# Substitutions in a minibinder against cofilin

The target was cofilin, with this sequence: MSSGVQPTQECLEKFQELKTGKKLTYVIYGLSEDKRSIVVLKASEDKDFDSFVAELPEKDCRWAVYDFEFTLPGGEGVRNKLCFIVWSPDDASVKNKMIFASSKEAIRRRLDGIHTEIQATDFSEITKDALFEKATRK

The starting minibinder had this sequence: DYNPYGGGNYTREERERLERRDRAVGRLAYEILLAAWDIYSDEQMLVIFRAYQRYQRANDARRAAQ

Computed backbone of the complex, before any changes:
């Protein structure tokens, strides 16, 4: 693989815990300070979507996986889909946005079972309605 | 004339060697980008980032053909 950055083992362990353990609702990833590793910044069982959004910084980039729970139309019950979120806010520096864009596949390709991807540049693009639309489009 | 990236029938050992080389070249390219980070303006760094991304796309295309 051509990427110069690699996810830590914890990144993969937390994803697996979210995907199969069903206790975690979301995991937030970022670059280490030296930019040579992708690291877990937070893993949470909190099901409040607004709490997740509050963790996203206004001036820095993040990746995240959110286990999105929704009810299908027509009473077909509850579904869960893993959403990969690319947070690249307009107020983040150009260099940080570029290095995150160039590093995305280093983590994304390790996360098997992601059905839905959302890229957001401001908080108006990261809402339950946006996730629902992406999760049910197909 | 044998293309070591073409031909399709690499042994496991040959594939692993090519993968190690690709990781080493990718790491070197990334370290050059990081070394330039504090030296160049945002505009100058865009040139470096575009070159890095071109390398990533070419390498991904080569691997997908294997």
């Amino acid at each position: 693989m051509s990427s110069g950055v690699q996810p830590t083992q914890e990144c993969l362990e937390k994803f697996q815990e979210l995907k199969t353990g069903k206790k975690l609702t979301y995991v937030i990833y970022g670059l280490s300070e030296d930019k040579r590793s992708i690291v877990v910044l937070k893993a949470s069982e909190d099901k409040d979507f607004d709490s997740f959004v509050a963790e996203l910084p206004e001036k820095d980039c993040r990746w995240a996986v959110y286990d999105f729970e929704f009810t299908l139309p027509g009473g077909e019950g509850v579904r869960n889909k893993l959403c990969f979120i690319v947070w690249s806010p307009d107020d983040a520096s150009v260099k940080n946005k570029m290095i995150f864009a160039s590093s995305k596949e280093a983590i994304r390709r390790r996360l098997d079972g992601i059905h839905t991807e959302i890229q957001a540049t401001d908080f108006s693009e990261i809402t339950k309605d946006a996730l629902f639309e992406k999760a049910t489009r197909k | 004339d044998y293309n070591p990236y073409g031909g399709g029938n690499y042994t496991r050992e040959e594939r692993e060697r090519l993968e190690r080389r690709d990781r080493a070249v990718g790491r070197l390219a990334y370290e050059i980008l990081l070394a330039a980070w504090d030296i160049y303006s945002d505009e100058q760094m865009l040139v470096i980032f575009r070159a890095y991304q071109r390398y990533q796309r070419a390498n991904d295309a080569r691997r997908a053909a294997q």

All structures and changes in binding described here came from computation, not from measurement.

## Around cofilin's N-terminus

Step 1 made N59R in the binder's second helix, and binding was expected to stay about the same. The asparagine had rested against cofilin's S2, whereas the arginine hydrogen-bonded to its S3. One modest contact with the tail seems to have replaced another, so the starting design remained the running best.

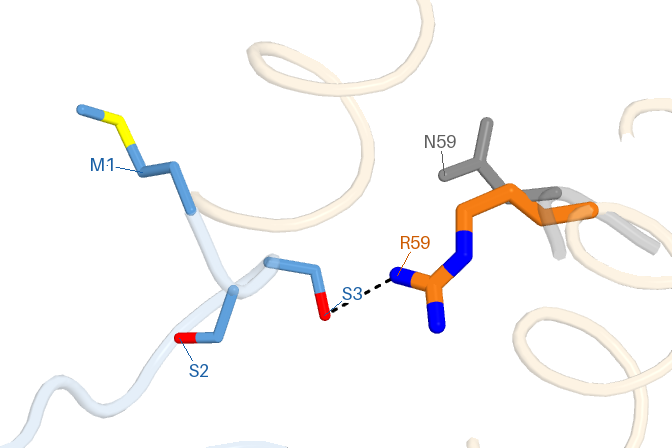
N59R beside cofilin's M1, S2 and S3, with the old side chain in gray, the new one in orange and target residues in blue. Throughout, dashed lines are the polar contacts of just the one model drawn; the text goes by what most predictions agree on, which may be fewer bonds.

Step 2, G26D in the first helix, was expected to help. Glycine had only grazed cofilin's S2 and G4, while aspartate settled against S2. That contact, or the removal of a flexible glycine from a helix, may explain the gain, which came even though binder R27 now lay near the similarly charged target R36. G26D was carried forward.

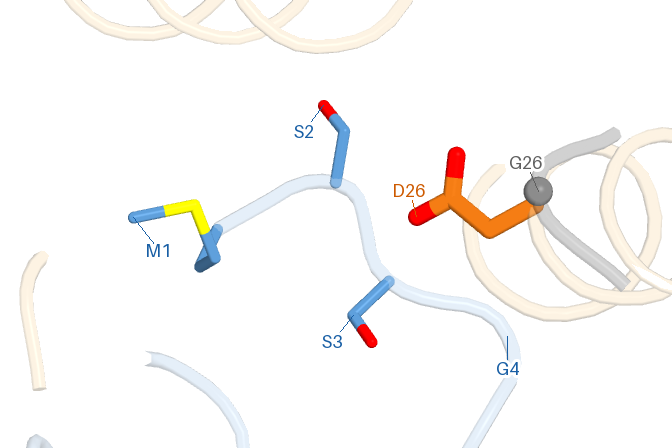
G26D with cofilin's N-terminal residues M1 to G4.

In step 3, Q56L in the second helix was expected to hurt, and it was dropped. Glutamine had hydrogen-bonded to the backbone of cofilin's S2 and S102. Leucine has no polar group with which to do that, and it only brushed the target's S2, S3 and S102, apparently gaining too little packing to compensate.

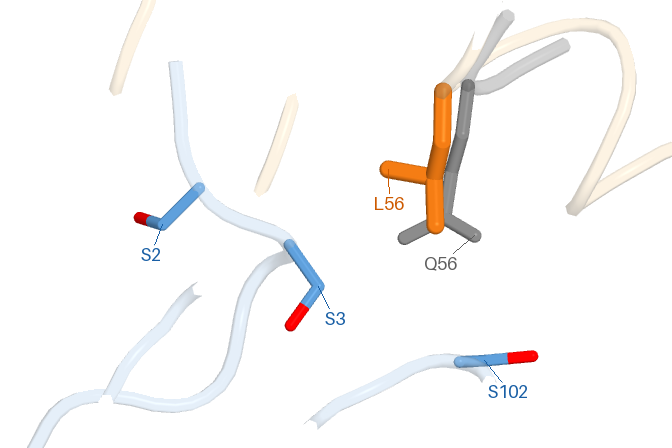
Q56L among cofilin's S2, S3 and S102.

## The helix from V94 to S102 and its neighboring loops

Step 4 tried F49W in the second helix, which was expected to hurt badly. Phenylalanine had lain against the hydrophobic M98 and I99 of cofilin. With tryptophan, the binder could not be placed reliably, so there were no new contacts to interpret. The fused rings may have been too broad for this site, and the running best was unchanged.

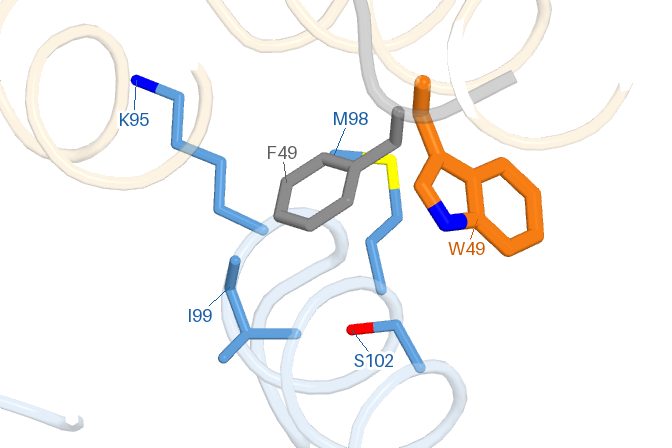
F49W with cofilin's K95, M98, I99 and S102.

Step 5 combined D26P and F49Q, a pair also expected to hurt severely. In the running best, D26 touched cofilin's S2 and F49 covered its M98 and I99, but the variant gave no trustworthy model of the complex. Proline could have disrupted the first helix, and glutamine put a polar amide opposite a greasy patch. Either or both could have been responsible, and neither was kept.

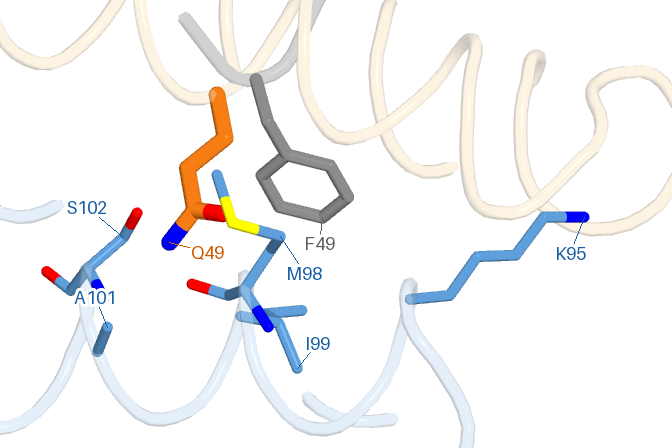
F49Q, with the variant laid onto the earlier design's pose, near cofilin's K95, M98, I99, A101 and S102.

W37D, in step 6, was expected to hurt a great deal and was discarded. Near the end of the first helix, the tryptophan had spread across cofilin's K35, K95, N96 and I99, with its backbone hydrogen-bonded to K95. The aspartate variant had no dependable binding position. Although an acid might seem suited to the nearby lysines, charge apparently could not replace the flat surface of a ring.

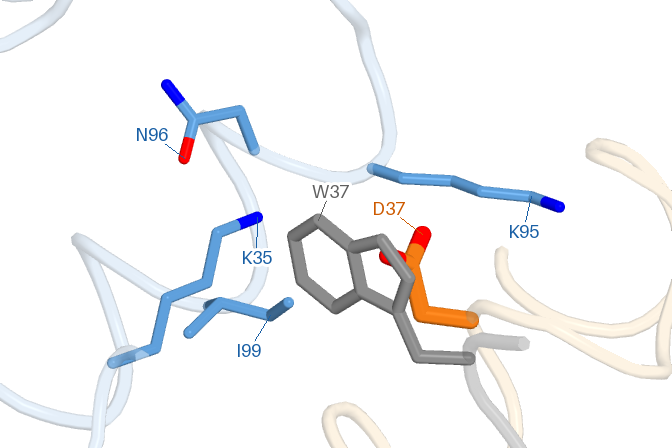
W37D surrounded by cofilin's K35, K95, N96 and I99.

Step 7 returned to the second helix with Q56S, which was expected to hurt greatly, and the binder's placement became uncertain. Serine is polar, but probably too short to reach the backbone of cofilin's S2 and S102 as glutamine had. Together with Q56L, this suggested that the position needed both length and hydrogen bonding in this pose. Q56 stayed.

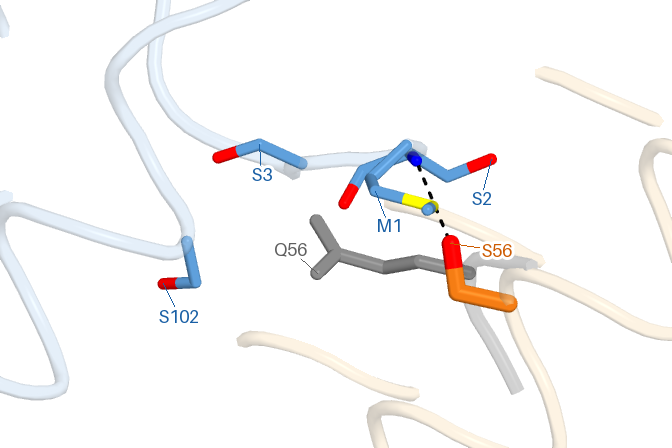
Q56S near cofilin's M1, S2, S3 and S102.

Step 8 reversed a charge in the first helix with R27D, and this was expected to hurt. The arginine had sat close to cofilin's R36, a seemingly unfavorable pairing. Yet the aspartate formed no salt bridge with R36 and only skimmed the target's G4, while binder D26 lost its contact with target S2. Adjacent aspartates may have unsettled this stretch of helix. The running best kept R27.

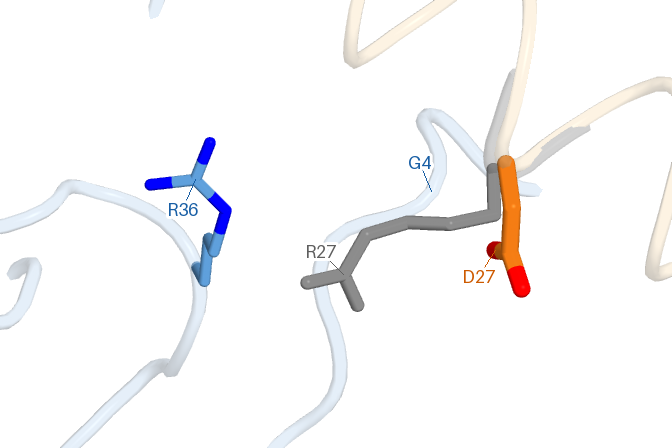
R27D with cofilin's G4 and R36.

In step 9, L46I in the second helix was expected to make little difference. Leucine had leaned on cofilin's M98, and isoleucine reached its V94 as well. These hydrophobic side chains of equal size seemed to serve about equally well, and L46 was retained.

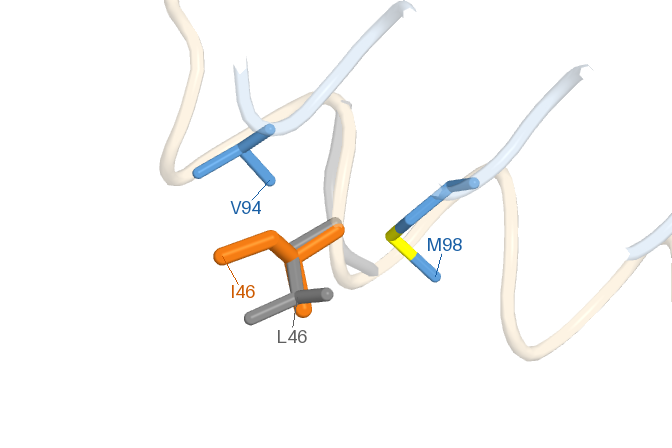
L46I next to cofilin's V94 and M98.

Step 10 paired W37H with D60F, which together were expected neither to help nor to hurt. Histidine stayed against cofilin's K95 and I99 and hydrogen-bonded to its N96, but lacked tryptophan's K35 contact and backbone bond to K95. In the second helix, F60 still touched target M1 while giving up the aspartate's hydrogen bonds to target S2.

Nearby, binder L33 and L34 gained contact with target I99 as binder F49 lost it, and binder M45 met target M98. A smaller ring at position 37 therefore seemed tolerable, at least alongside D60F, but neither substitution was adopted.

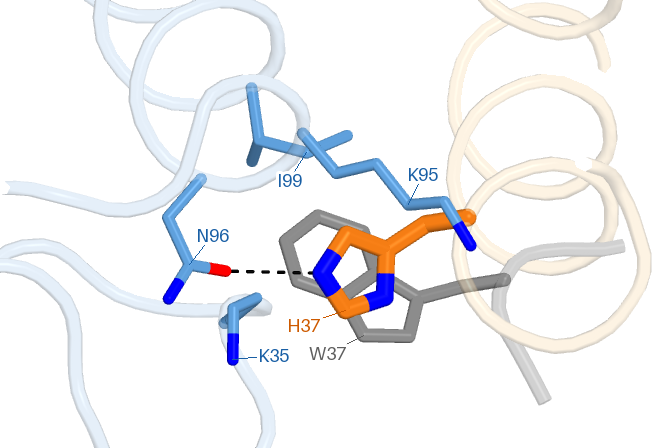
W37H among cofilin's K35, K95, N96 and I99.

Step 11, F49Y, was expected to help. Where phenylalanine had covered cofilin's M98 and I99, tyrosine lay against its V94, K97 and M98, and the whole binder shifted. Binder Y2 now packed against target E105 and R108 and hydrogen-bonded to E105. Binder D26 left target S2, and target R36 lost both its salt bridge with binder E31 and its awkward closeness to binder R27.

Tyrosine preserved the single aromatic ring while adding a hydroxyl, which may have favored the more polar edge of the patch. The benefit plausibly came from the new pose as a whole. The design with G26D and F49Y became the running best.

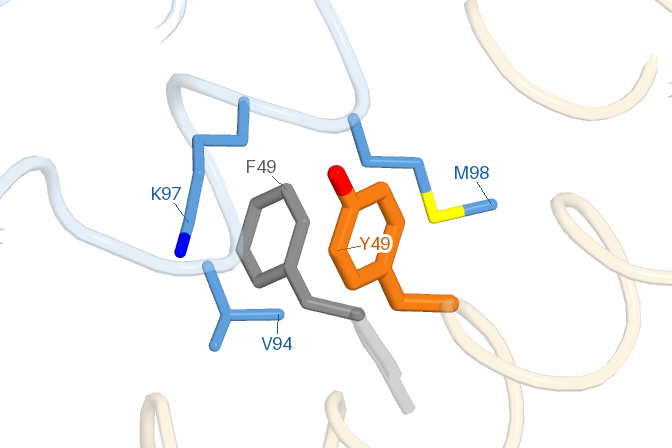
F49Y, with the old binder laid onto the new pose, beside cofilin's V94, K97 and M98.

## The binder's loops

Step 12 placed S41E in the loop between the helices, and it was expected to hurt sharply. Serine had only grazed cofilin's K95, and glutamate found no consistent partner. The pose moved again: binder Y2 lost target E105 and R108, binder D26 returned to target S2, and binder R27 and E31 engaged target R36. The local contacts did not explain so large a loss, though serine may have helped shape the turn. S41 was kept.

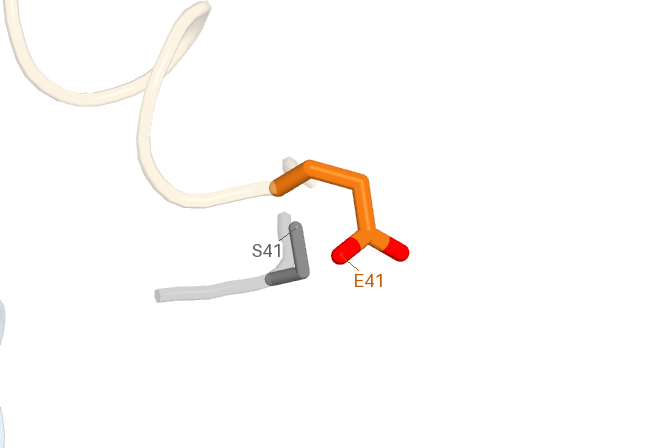
S41E in the binder, with no cofilin residue close enough to be drawn.

Y2W, in the binder's N-terminal loop, was step 13 and was expected to hurt. Tyrosine had hydrogen-bonded to cofilin's E105 and lain along its E105, R108 and R109. Tryptophan held on to R108 alone, which suggested that a ring tipped with a hydroxyl suited this charged surface better than a larger ring. The running best retained Y2.

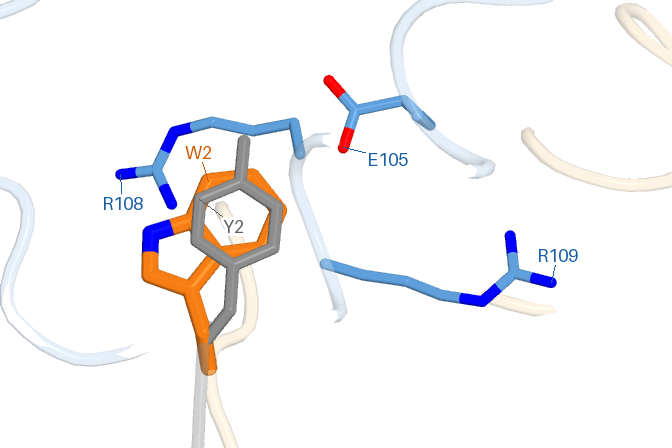
Y2W with cofilin's E105, R108 and R109.

## The surface from M98 to R109

Step 14 brought L33A and N59R together, and the combination was expected to help. Leucine had touched cofilin's K95, M98 and I99, and alanine kept M98 and I99. Binder I32 and M45 gained contact with target M98, and the backbone of binder Y30 hydrogen-bonded to target S102. In exchange, binder D26 left target S102 and binder Y52 left target M98. Position 59, by then without a stable partner, now held a positive charge near cofilin's K104.

A smaller residue at position 33 may have let the first helix settle closer. However, N59R had been tried alone only before the pose shifted, so the credit could not be assigned to either substitution. Both entered the running best.

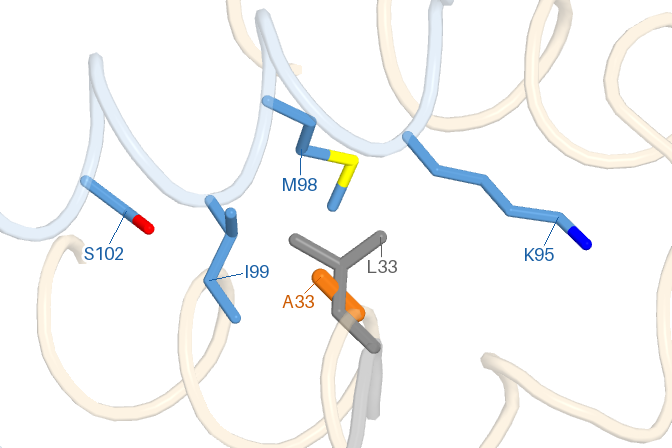
L33A facing cofilin's K95, M98, I99 and S102.

No real change was expected from step 15, which made R23Q in the first helix and I48V in the second. Glutamine rested on cofilin's R109 just as arginine had, and valine preserved isoleucine's contact with its M98. The shorter side chains appeared to do the same jobs, and the running best stayed as it was.

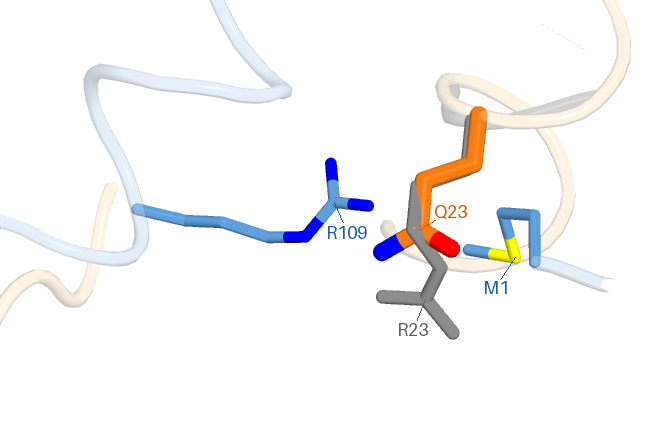
R23Q near cofilin's M1 and R109.

Step 16, Y52T in the second helix, was expected to hurt. Tyrosine had covered cofilin's A101 and S102 and hydrogen-bonded to the A101 backbone, whereas threonine made only glancing contact with target M98. Binder D26 and Q56 picked up target S102 and A101 respectively, but binder L34 lost target I99. The neighbors apparently could not make up for the tyrosine's reach, so Y52 remained.

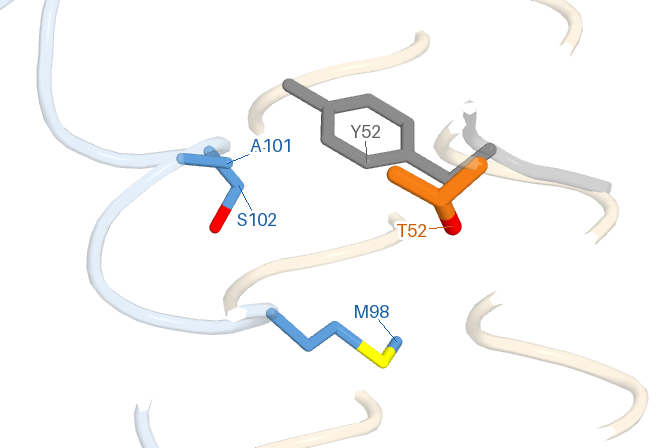
Y52T with cofilin's M98, A101 and S102.

In step 17, A29P in the first helix was expected to hurt and was set aside. Proline pressed against cofilin's M98 and S102, which alanine had scarcely reached. However, binder I32 and A33 both lost target M98, and binder L34 moved from target K35 to R36. Proline cannot donate a backbone hydrogen bond, so it probably distorted the helix and displaced the following turn.

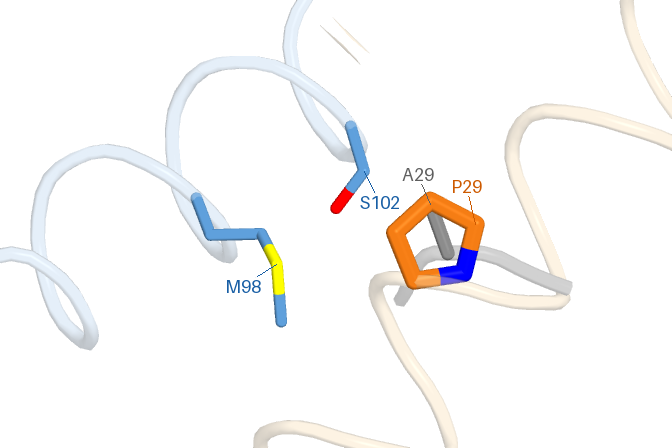
A29P opposite cofilin's M98 and S102.

Step 18 combined A29V and E31R, and was expected to leave binding about level. Valine also packed against cofilin's M98 and S102, but without pulling binder I32 and A33 away, which supported a backbone explanation for proline's effect. Binder E31 had only brushed target S3 and G4. R31 hydrogen-bonded to S3, while binder R27 lost its own hold on that residue and binder L34 gained target R36. The changes looked like an even trade, and neither substitution was carried forward.

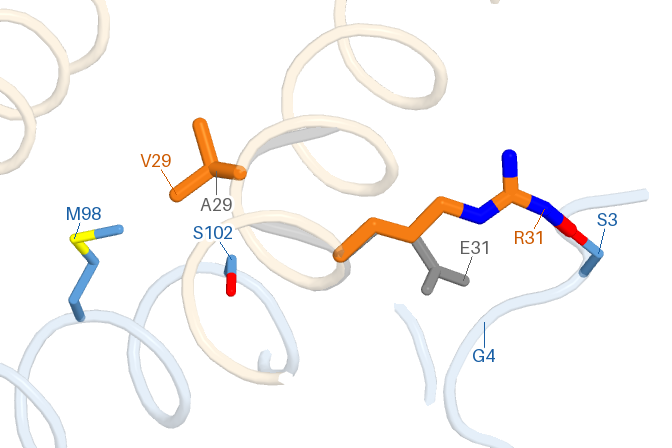
A29V and E31R with cofilin's S3, G4, M98 and S102.

## The interface as a whole

The best design overall was the one from step 14, carrying G26D, L33A, F49Y and N59R. It was predicted to bind far better than the start, with a confidently modelled interface.

Its sequence was: DYNPYGGGNYTREERERLERRDRAVDRLAYEIALAAWDIYSDEQMLVIYRAYQRYQRARDARRAAQ

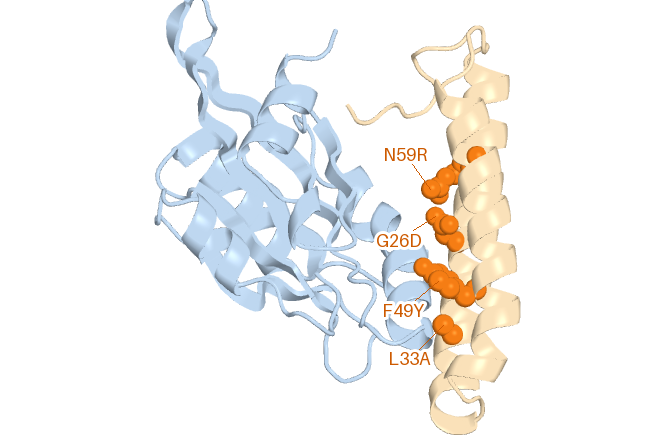
The final complex, with cofilin in pale blue, the binder in pale orange and the side chains that differ from the start as orange spheres.

The predictions favored a binder that covered cofilin's V94, M98 and I99 with nonpolar side chains, here I32, A33, L34, M45, L46 and I48, and surrounded them with aromatic rings. Binder position 49 did best with tyrosine, ahead of phenylalanine and far ahead of tryptophan. Position 37 appeared to need a ring against target K95 and I99. Tyrosine was also preferred at positions 2 and 52, where it combined packing with hydrogen bonds to target E105 and the A101 backbone respectively.

Around this core, binder Y30 linked cofilin's N-terminal region to its I99, binder Y40 and D42 hydrogen-bonded around its K95, and binder R63 formed a salt bridge with its E105, although none of these was varied. Conservative substitutions at binder positions 46 and 48 were tolerated, the latter alongside R23Q.

The predictions argued against proline within the first helix, acids at binder positions 27, 37 and 41, and leucine or serine in place of Q56. They also favored judging a substitution by the whole interface, since an acid placed near a positive target residue did not guarantee a salt bridge, and a residue with almost no contact of its own could still influence how the binder sat.